Designing an antibody against bacterial dihydrofolate reductase

A site that mixes nonpolar side chains, exposed backbone and charges of both signs poses a chemical problem: a binder must cover the greasy parts while replacing the hydrogen bonds that polar groups otherwise make with water. Here the site spans helices and loops of bacterial dihydrofolate reductase, and the binder is an antibody Fv. All structures and outcomes below come from computational prediction, with no experimental check.

Target: MYSKKPTYILIAAMADNRVIGNKGQLPWHLPEDLQNFKRLTTGGVIIMGRKTYESIGRPLPNRRNIVLSSQGIEKEGIEAFPTIPEMLGVLENEGIDKVFIIGGQKIYEEFLKMQLVDEVWLSKIPGHYEGDVFLAEFEKNFEKQKVEQFETFQFIRYRKKEHI

Starting antibody: VH: QVQLVQSGAEVKKPGASVKVSCKASGYTSYFNWMHWVRQAPGQGLEWMGETILFFPDATYNEKFKGKATMTRDTSTSTAYMELSSLRSEDTAVYYCTIWDNELQALAYWGQGTLVTVSS VL: DIVMTQTPLSLSVTPGQPASISCRSSQSLVDSNGNIYLEWYLQKPGQSPKLLIYKNSNRFSGVPDRFSGSGSGTDFTLKISRVEAEDVGVYYCFQSWSTTVTFGQGTKLEIK

Predicted complex (target, then binder):
């Protein structure tokens, strides 16, 4: 019992109207948010769906890239798993500290529904944006731990509420 | 449409450095993977490394680590490739090129920048 | 690094005749899902390289249908059904299976 399971962190940027994307793209241009994302996920493990990987285009350097897809992309720099349970079976035996769920909408929803998300780290983008993908409501089961003010957004860390 | 415009030809002496620029326009993706490719006179294409225009990470071909430095200026949408401690073997045309995320290929190329290193 | 080996390194073709260029990789560029991480580029004299074929068999926009790519595993072929004068240049295969991408040595096509 010396191998603990990873902390699963949902990391996302979300507008005031809960938009997280539009037609496979981020609807905003905020270099500060991307720099924050890099700082937080470098050296770590990121988990994404196939469409999110295709939007990024290539494996992000200096971190482990995991893609969830039944017809996933399998190449150097990418690990593919067809299902979340199969991925969990591998990752939870590797002594990993933190794992970042980076989207998209379907992947966020699946992890939330399965109650696998320990923390939510949210870039709250001011304003309303046109979009076709949204972050599901999670706030009922999470409590705000810390708020950091950046020049162009607020960064909010949530933790899963304790239960008996 | 994506367009890449590179800085003009350079003539340098051995031991100097050079900084080639590549200005991107018309891009449609937030993740613009900029690659640099070298072609020595009469030789083939040689990949040097890649960066993301708005994301300060780089991956280098091992051959060019310590020789090439790839940077960018997000305010001007310009990528830079700097070569240090120039030698005559560094005489080449240097191309910037952008990866198309949908095609999964190097779809857009700059016009090339000739760097000549001579005593 | 994945080594990409082209044959021939040079060929001379009579206009209207077919041409074939082979590319061999030091390891498979095809995954268990059938994805193929191979491209072809053409560099015409005095010009920048241009994308010709992506994902082994897909022609880039504006590429004539006389160009076709085929192959699997470690062996790939670019074919030109009828060579025209405008096809002269150097053809490069390219692998993107690895994060350290590599070109083949190039094949120079000339008109006889």

Numbering runs sequentially along each chain. Antibody residues are marked heavy or light, and unmarked residues belong to the target. Each step is compared with the working design, the best so far.

1. We begin with heavy P56G/light S96N. Heavy Pro56 packs against Lys38 and hydrogen-bonds to it through its backbone, while light Ser96 only grazes Lys75. The pair is predicted to improve binding and enters the working design. Heavy Gly56 largely leaves Lys38, but the backbone of heavy Phe55 now bonds to Gln35 and Lys38, and that of light Asn96 to Lys75. Glycine may let the loop settle against the helix, though either mutation could be responsible.

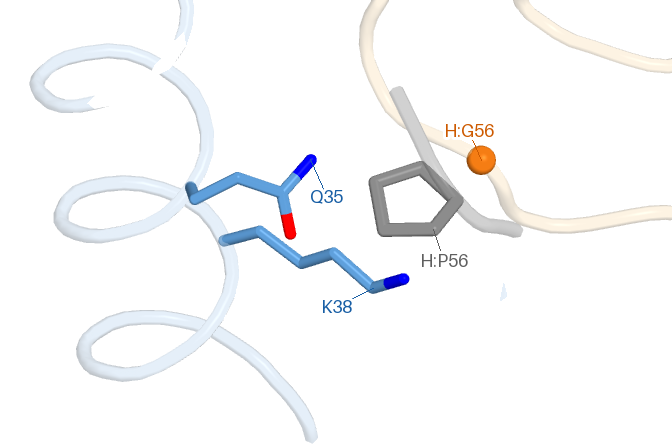
Heavy P56G near target Gln35 and Lys38, with the old side chain gray, the new one orange and target residues blue. The close-ups each come from a single predicted structure, whose polar contacts are dashed; the text follows the consensus of the predictions, so the two can differ.

2. Next comes heavy W33V/H35Y/F55D/W99H. Heavy Trp33 covers Arg58 through Pro61 and bonds to the Ile56 backbone. Heavy His35 and Trp99 flank Arg58, and heavy Phe55 rests on Leu34, Phe37, Lys38 and Arg63. The calculation strongly disfavors the set. No reliable complex emerges, so we cannot read new contacts. Shrinking large rings and placing a carboxylate on a nonpolar patch are plausible causes.

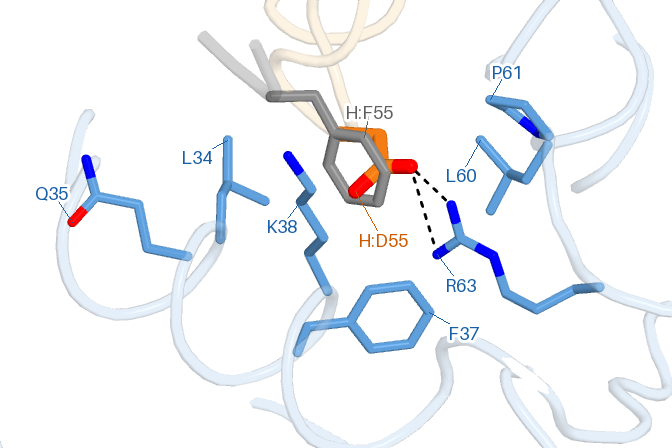
Heavy F55D with target Leu34, Gln35, Phe37, Lys38, Leu60, Pro61 and Arg63.

3. Heavy Y27R replaces a tyrosine with no lasting target contact. Predicted binding is essentially unchanged, and the tyrosine stays. Arginine finds no partner either, suggesting that this position lies outside the interface.

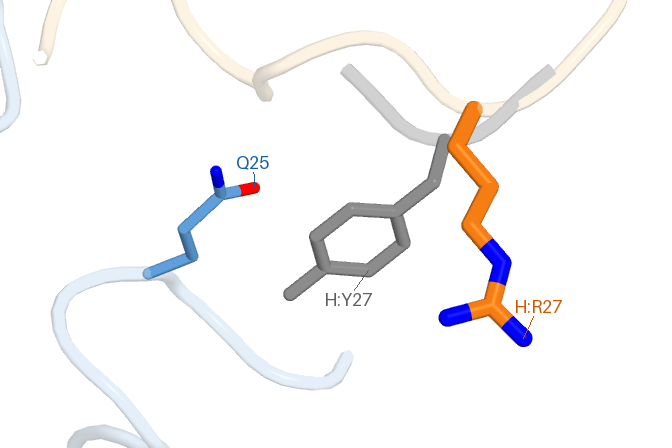
Heavy Y27R with target Gln25.

4. Consider heavy Y27F/T28I/N101T/light S98D. Heavy Tyr27 is free of the target and heavy Thr28 brushes Gln25, whereas heavy Asn101 bonds to the Ser55 and Ile56 backbone, and light Ser98 to Glu76. The modelled interaction gets much weaker. Heavy Thr101 still touches Gly57 but lacks the amide's hydrogen bonds, and light Asp98 puts negative charge beside Glu76. Bonds from heavy Trp99 and Gln104 to Gly57 also disappear. Lost backbone pairing and charge repulsion probably both contribute.

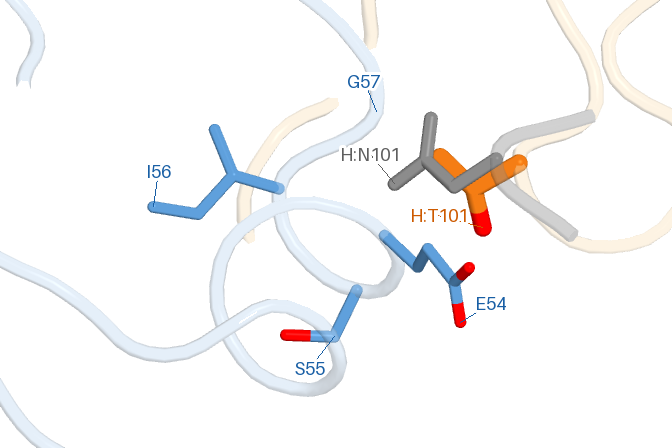
Heavy N101T beside target Glu54, Ser55, Ile56 and Gly57.

5. Now take heavy Y30T/F54I/W99R/light N35I. Heavy Tyr30 lies on Leu26, His29 and Leu34, heavy Phe54 on His29, and heavy Trp99 on Arg58; light Asn35 hardly reaches the target. The calculation shows no clear preference, so the working design stands. Heavy Thr30 bonds to Gln25 and the Leu26 backbone, and heavy Ile54 meets Leu34. Heavy Arg99 keeps the bond to Gly57 but brings like charge near Arg58. Gains and losses may cancel.

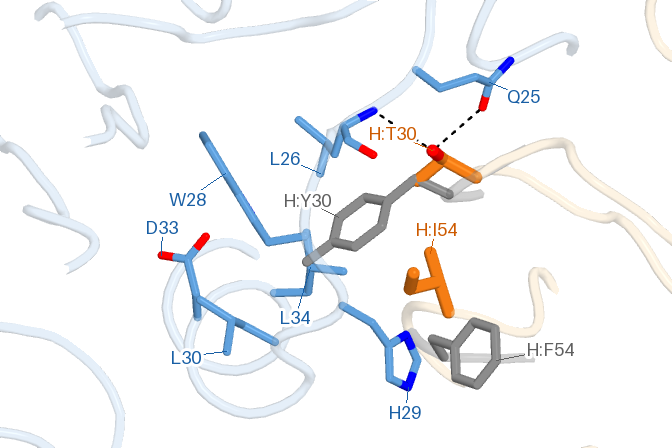
Heavy Y30T/F54I with target Gln25, Leu26, His29, Leu34 and neighbors.

6. Heavy T28Y enlarges a residue that just skims Gln25. The modelled interaction stays about as strong, and threonine is retained. The ring also only skims Gln25, so its bulk apparently has little to pack against.

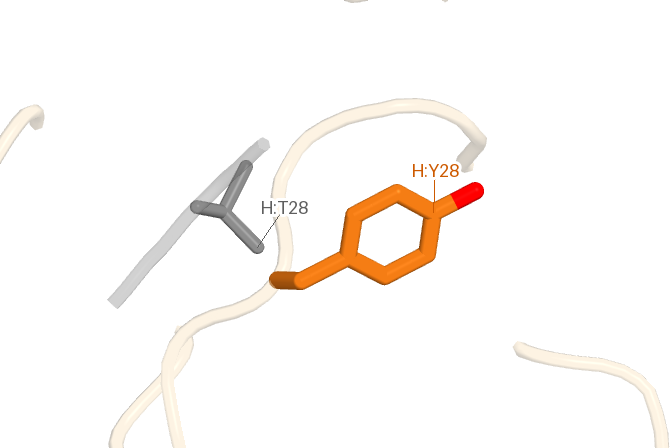
Heavy T28Y, with no target residue near enough to draw.

7. In heavy S29G/Y30I, the serine has only glancing contacts with Gln25 and Ser55, while the tyrosine adds a bond to the Leu30 backbone to its packing. Predicted binding hardly moves, and neither mutation is kept. Heavy Ile30 still covers Leu26 and Leu34 but loses His29 and the hydrogen bond. An aromatic ring seems dispensable here.

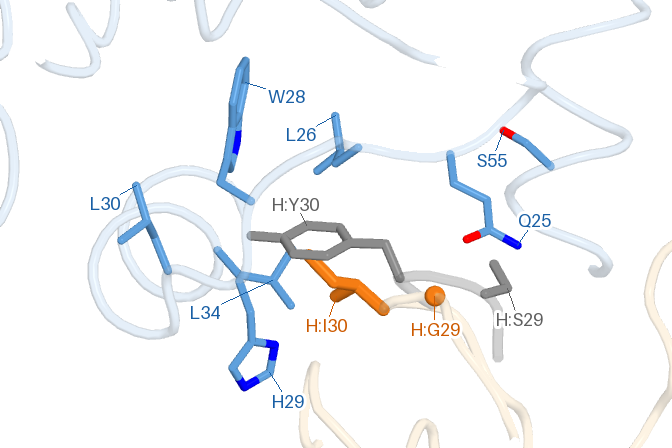
Heavy S29G/Y30I with target Gln25, Leu26, His29, Leu30, Leu34 and Ser55.

8. Light D31P alters an aspartate that packs on Glu74 and bonds to its backbone. This mutation is favored by the calculation and joins the working design. Proline keeps the packing, while light Ser32, Tyr37 and Trp97 each gain contact with Glu74. Bonds from heavy Trp99 to Gly57 and light Asn33 to Gly72 are lost. Removing a carboxylate beside a glutamate likely helps, and proline may also stiffen the loop in a suitable shape.

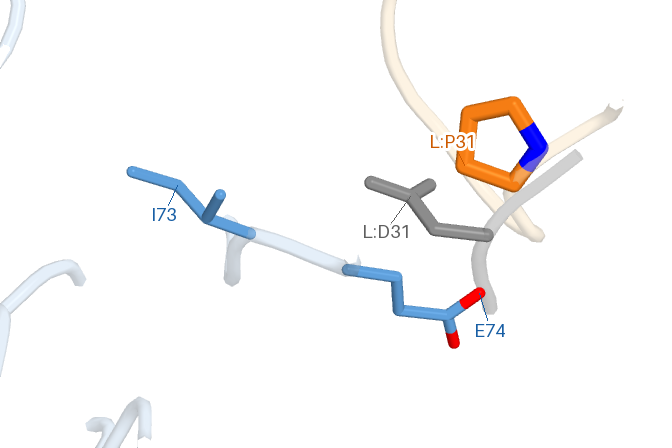
Light D31P beside target Ile73 and Glu74.

9. Heavy F54Y/light S98K changes the ring on His29 and the serine bonded to Glu76. The calculation is roughly indifferent, and the pair is set aside. Heavy Tyr54 repeats the phenylalanine's contacts. Light Lys98 lies against Glu76 without forming a salt bridge, a reminder that nearby opposite charges do not always pair.

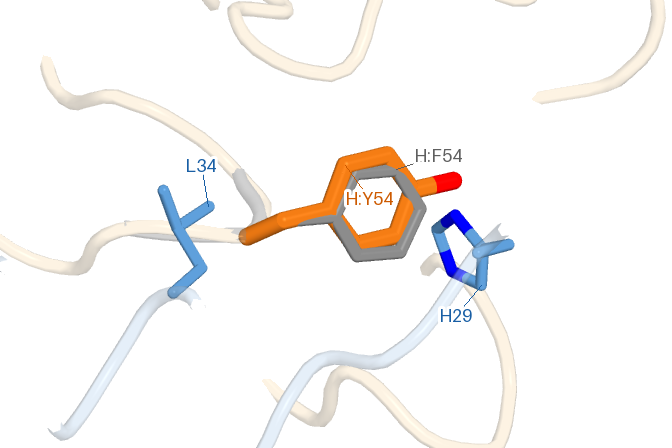
Heavy F54Y with target His29 and Leu34.

10. Light S98T adds a methyl group to that same partner of Glu76. There is no appreciable change in predicted binding, so serine remains. Threonine touches Glu76 without the hydrogen bond, which suggests that this bond contributes little.

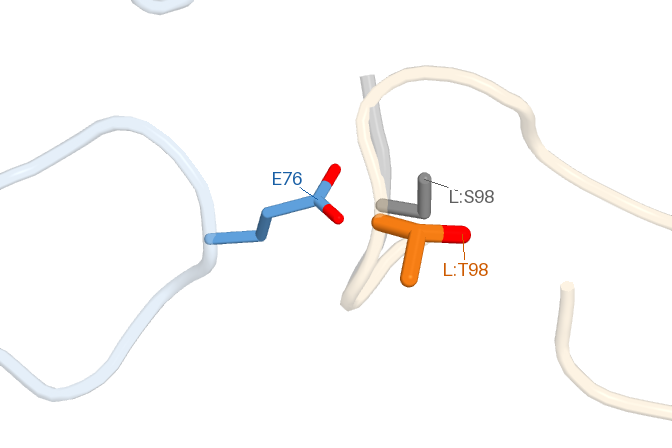
Light S98T beside target Glu76.

11. We turn to heavy T59K/light N33L/W97F/T99Y. Heavy Thr59 grazes Pro61, and light Asn33 bonds to the Gln71 backbone. Light Trp97 spans Glu74 through Glu76, and light Thr99 bonds to Arg58 and Glu76. Together the mutations are predicted to impair binding. Heavy Lys59 places positive charge near Arg58. Light Leu33 loses the bond to Gln71, light Phe97 the bond to Lys75, and light Tyr99 both the bond to Arg58 and the side-chain bond to Glu76. Trading polar contacts for packing may be costly, but no single cause is isolated.

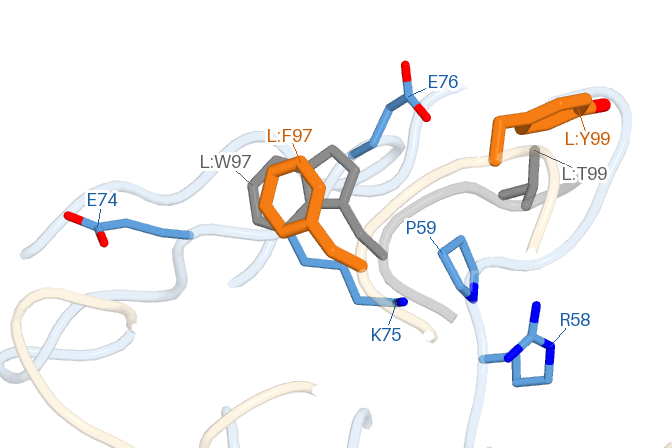
Light W97F/T99Y with target Arg58, Pro59, Glu74, Lys75 and Glu76.

12. Heavy Y30T/F54K/D57S/E102Q revisits the two rings on His29. It also replaces heavy Asp57, which forms salt bridges with Lys38 and Arg63, and heavy Glu102, which has no stable contact. The modelled interaction holds about level, and nothing is carried forward. Heavy Thr30 meets Gln25 and Leu34, and heavy Lys54 preserves the old contacts. Heavy Ser57 gives up the salt bridges, so they are either modest contributors or offset by the other mutations.

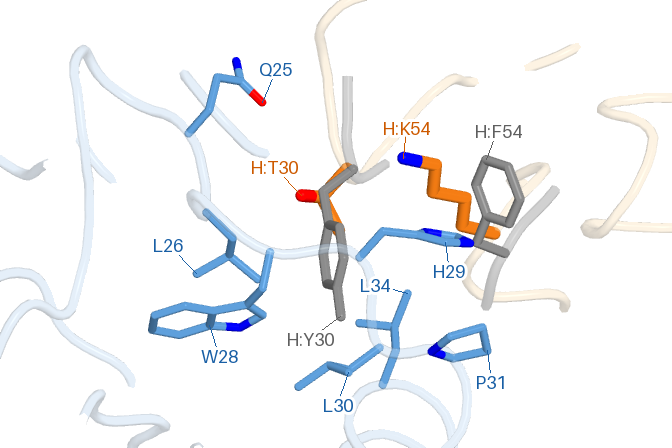
Heavy Y30T/F54K with target Gln25, Leu26, His29, Leu34 and neighbors.

13. Heavy W99F shrinks a ring whose remaining contact is with Arg58. The result is a near tie in predicted binding, leaving tryptophan in place. Phenylalanine packs on Arg58 too, so the smaller ring apparently suffices.

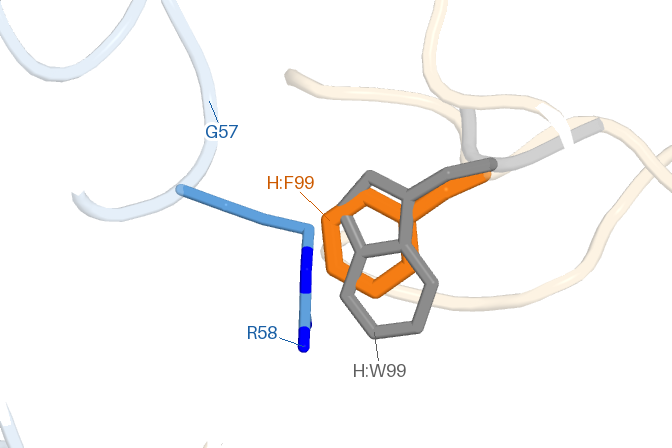
Heavy W99F beside target Gly57 and Arg58.

14. Heavy D57N/light Y37N/N96K/S98E alters the salt-bridging aspartate and the light residues that bond to Glu74, Lys75 and Glu76, respectively. This combination is predicted to impair binding severely, and the model cannot place the antibody with confidence. Since heavy position 57 tolerated serine, suspicion falls on the light chain. There a packing ring is removed, lysine is introduced near Lys75, and glutamate near Glu76.

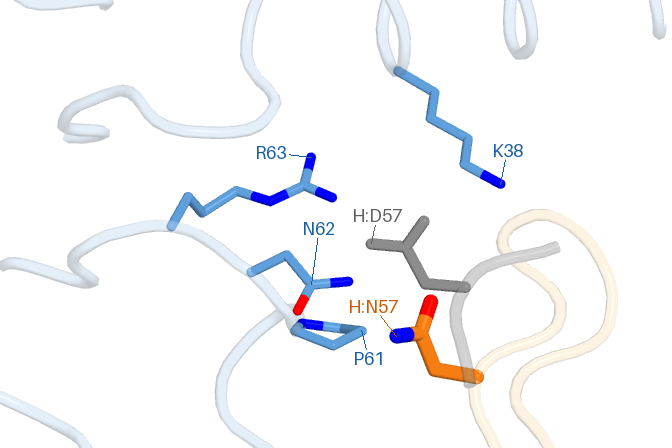
Heavy D57N with target Lys38, Pro61, Asn62 and Arg63.

15. Heavy Y30T/F31Y/F54A/W99F changes four rings. Heavy Tyr30 and Phe54 contact His29, heavy Phe31 covers Leu34, Ile56 and Leu60, and heavy Trp99 lies on Arg58. The modelled interaction gets stronger, and all four mutations are adopted. Heavy Thr30 bonds to Gln25 and the Leu26 backbone, heavy Tyr31 packs on Ser55 and Ile56, heavy Ala54 makes little contact, and heavy Phe99 stays on Arg58. Heavy W99F was neutral alone, as were earlier sets containing heavy Y30T. The gain may therefore come from heavy F31Y, heavy F54A or the combination.

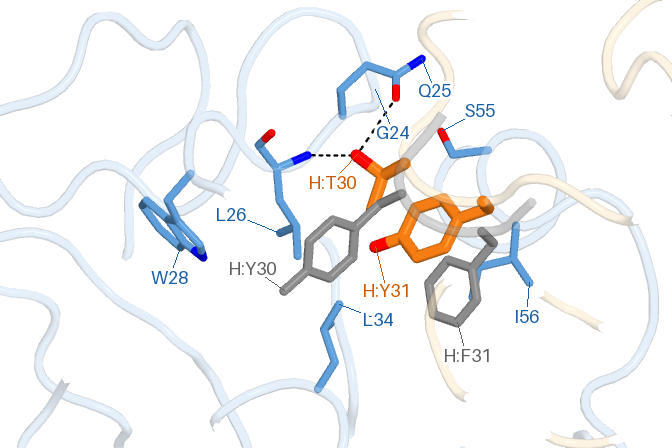
Heavy Y30T/F31Y with target Gln25, Leu26, Leu34, Ser55, Ile56 and neighbors.

The best design carries heavy Y30T/F31Y/F54A/P56G/W99F and light D31P/S96N. The calculation favors it over the start by a wide margin and models its interface with confidence.

Final antibody: VH: QVQLVQSGAEVKKPGASVKVSCKASGYTSTYNWMHWVRQAPGQGLEWMGETILAFGDATYNEKFKGKATMTRDTSTSTAYMELSSLRSEDTAVYYCTIFDNELQALAYWGQGTLVTVSS VL: DIVMTQTPLSLSVTPGQPASISCRSSQSLVPSNGNIYLEWYLQKPGQSPKLLIYKNSNRFSGVPDRFSGSGSGTDFTLKISRVEAEDVGVYYCFQNWSTTVTFGQGTKLEIK

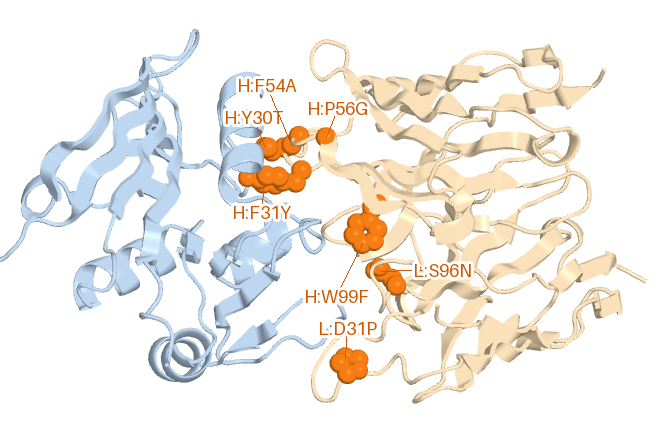
The final complex, with the target pale blue, the antibody pale orange and mutated side chains as orange spheres.

What does this target want? The predictions favor aromatic cover at the center: heavy Trp33 across Arg58 through Pro61, heavy Phe55 on Leu34 and Phe37, and a ring at heavy 99 on Arg58, which also pairs with heavy Glu50. They favor amides at heavy 101 and 104 for the exposed backbone of Ser55 through Gly57. Along Glu74 through Glu76, the preferred set is uncharged: light Pro31, the rings of light Tyr37 and Trp97, and hydrogen bonds from light Ser32, Asn96 and Thr99. Heavy Thr30, Tyr31, Ala54 and Gly56 are favored in combination, while heavy 27 and 28 offer little.

The predictions argue against stripping the central rings, sacrificing hydrogen bonds to the target backbone, and putting acids beside Glu74 or Glu76. Most of these warnings rest on grouped mutations; only light D31P shows a predicted gain on its own.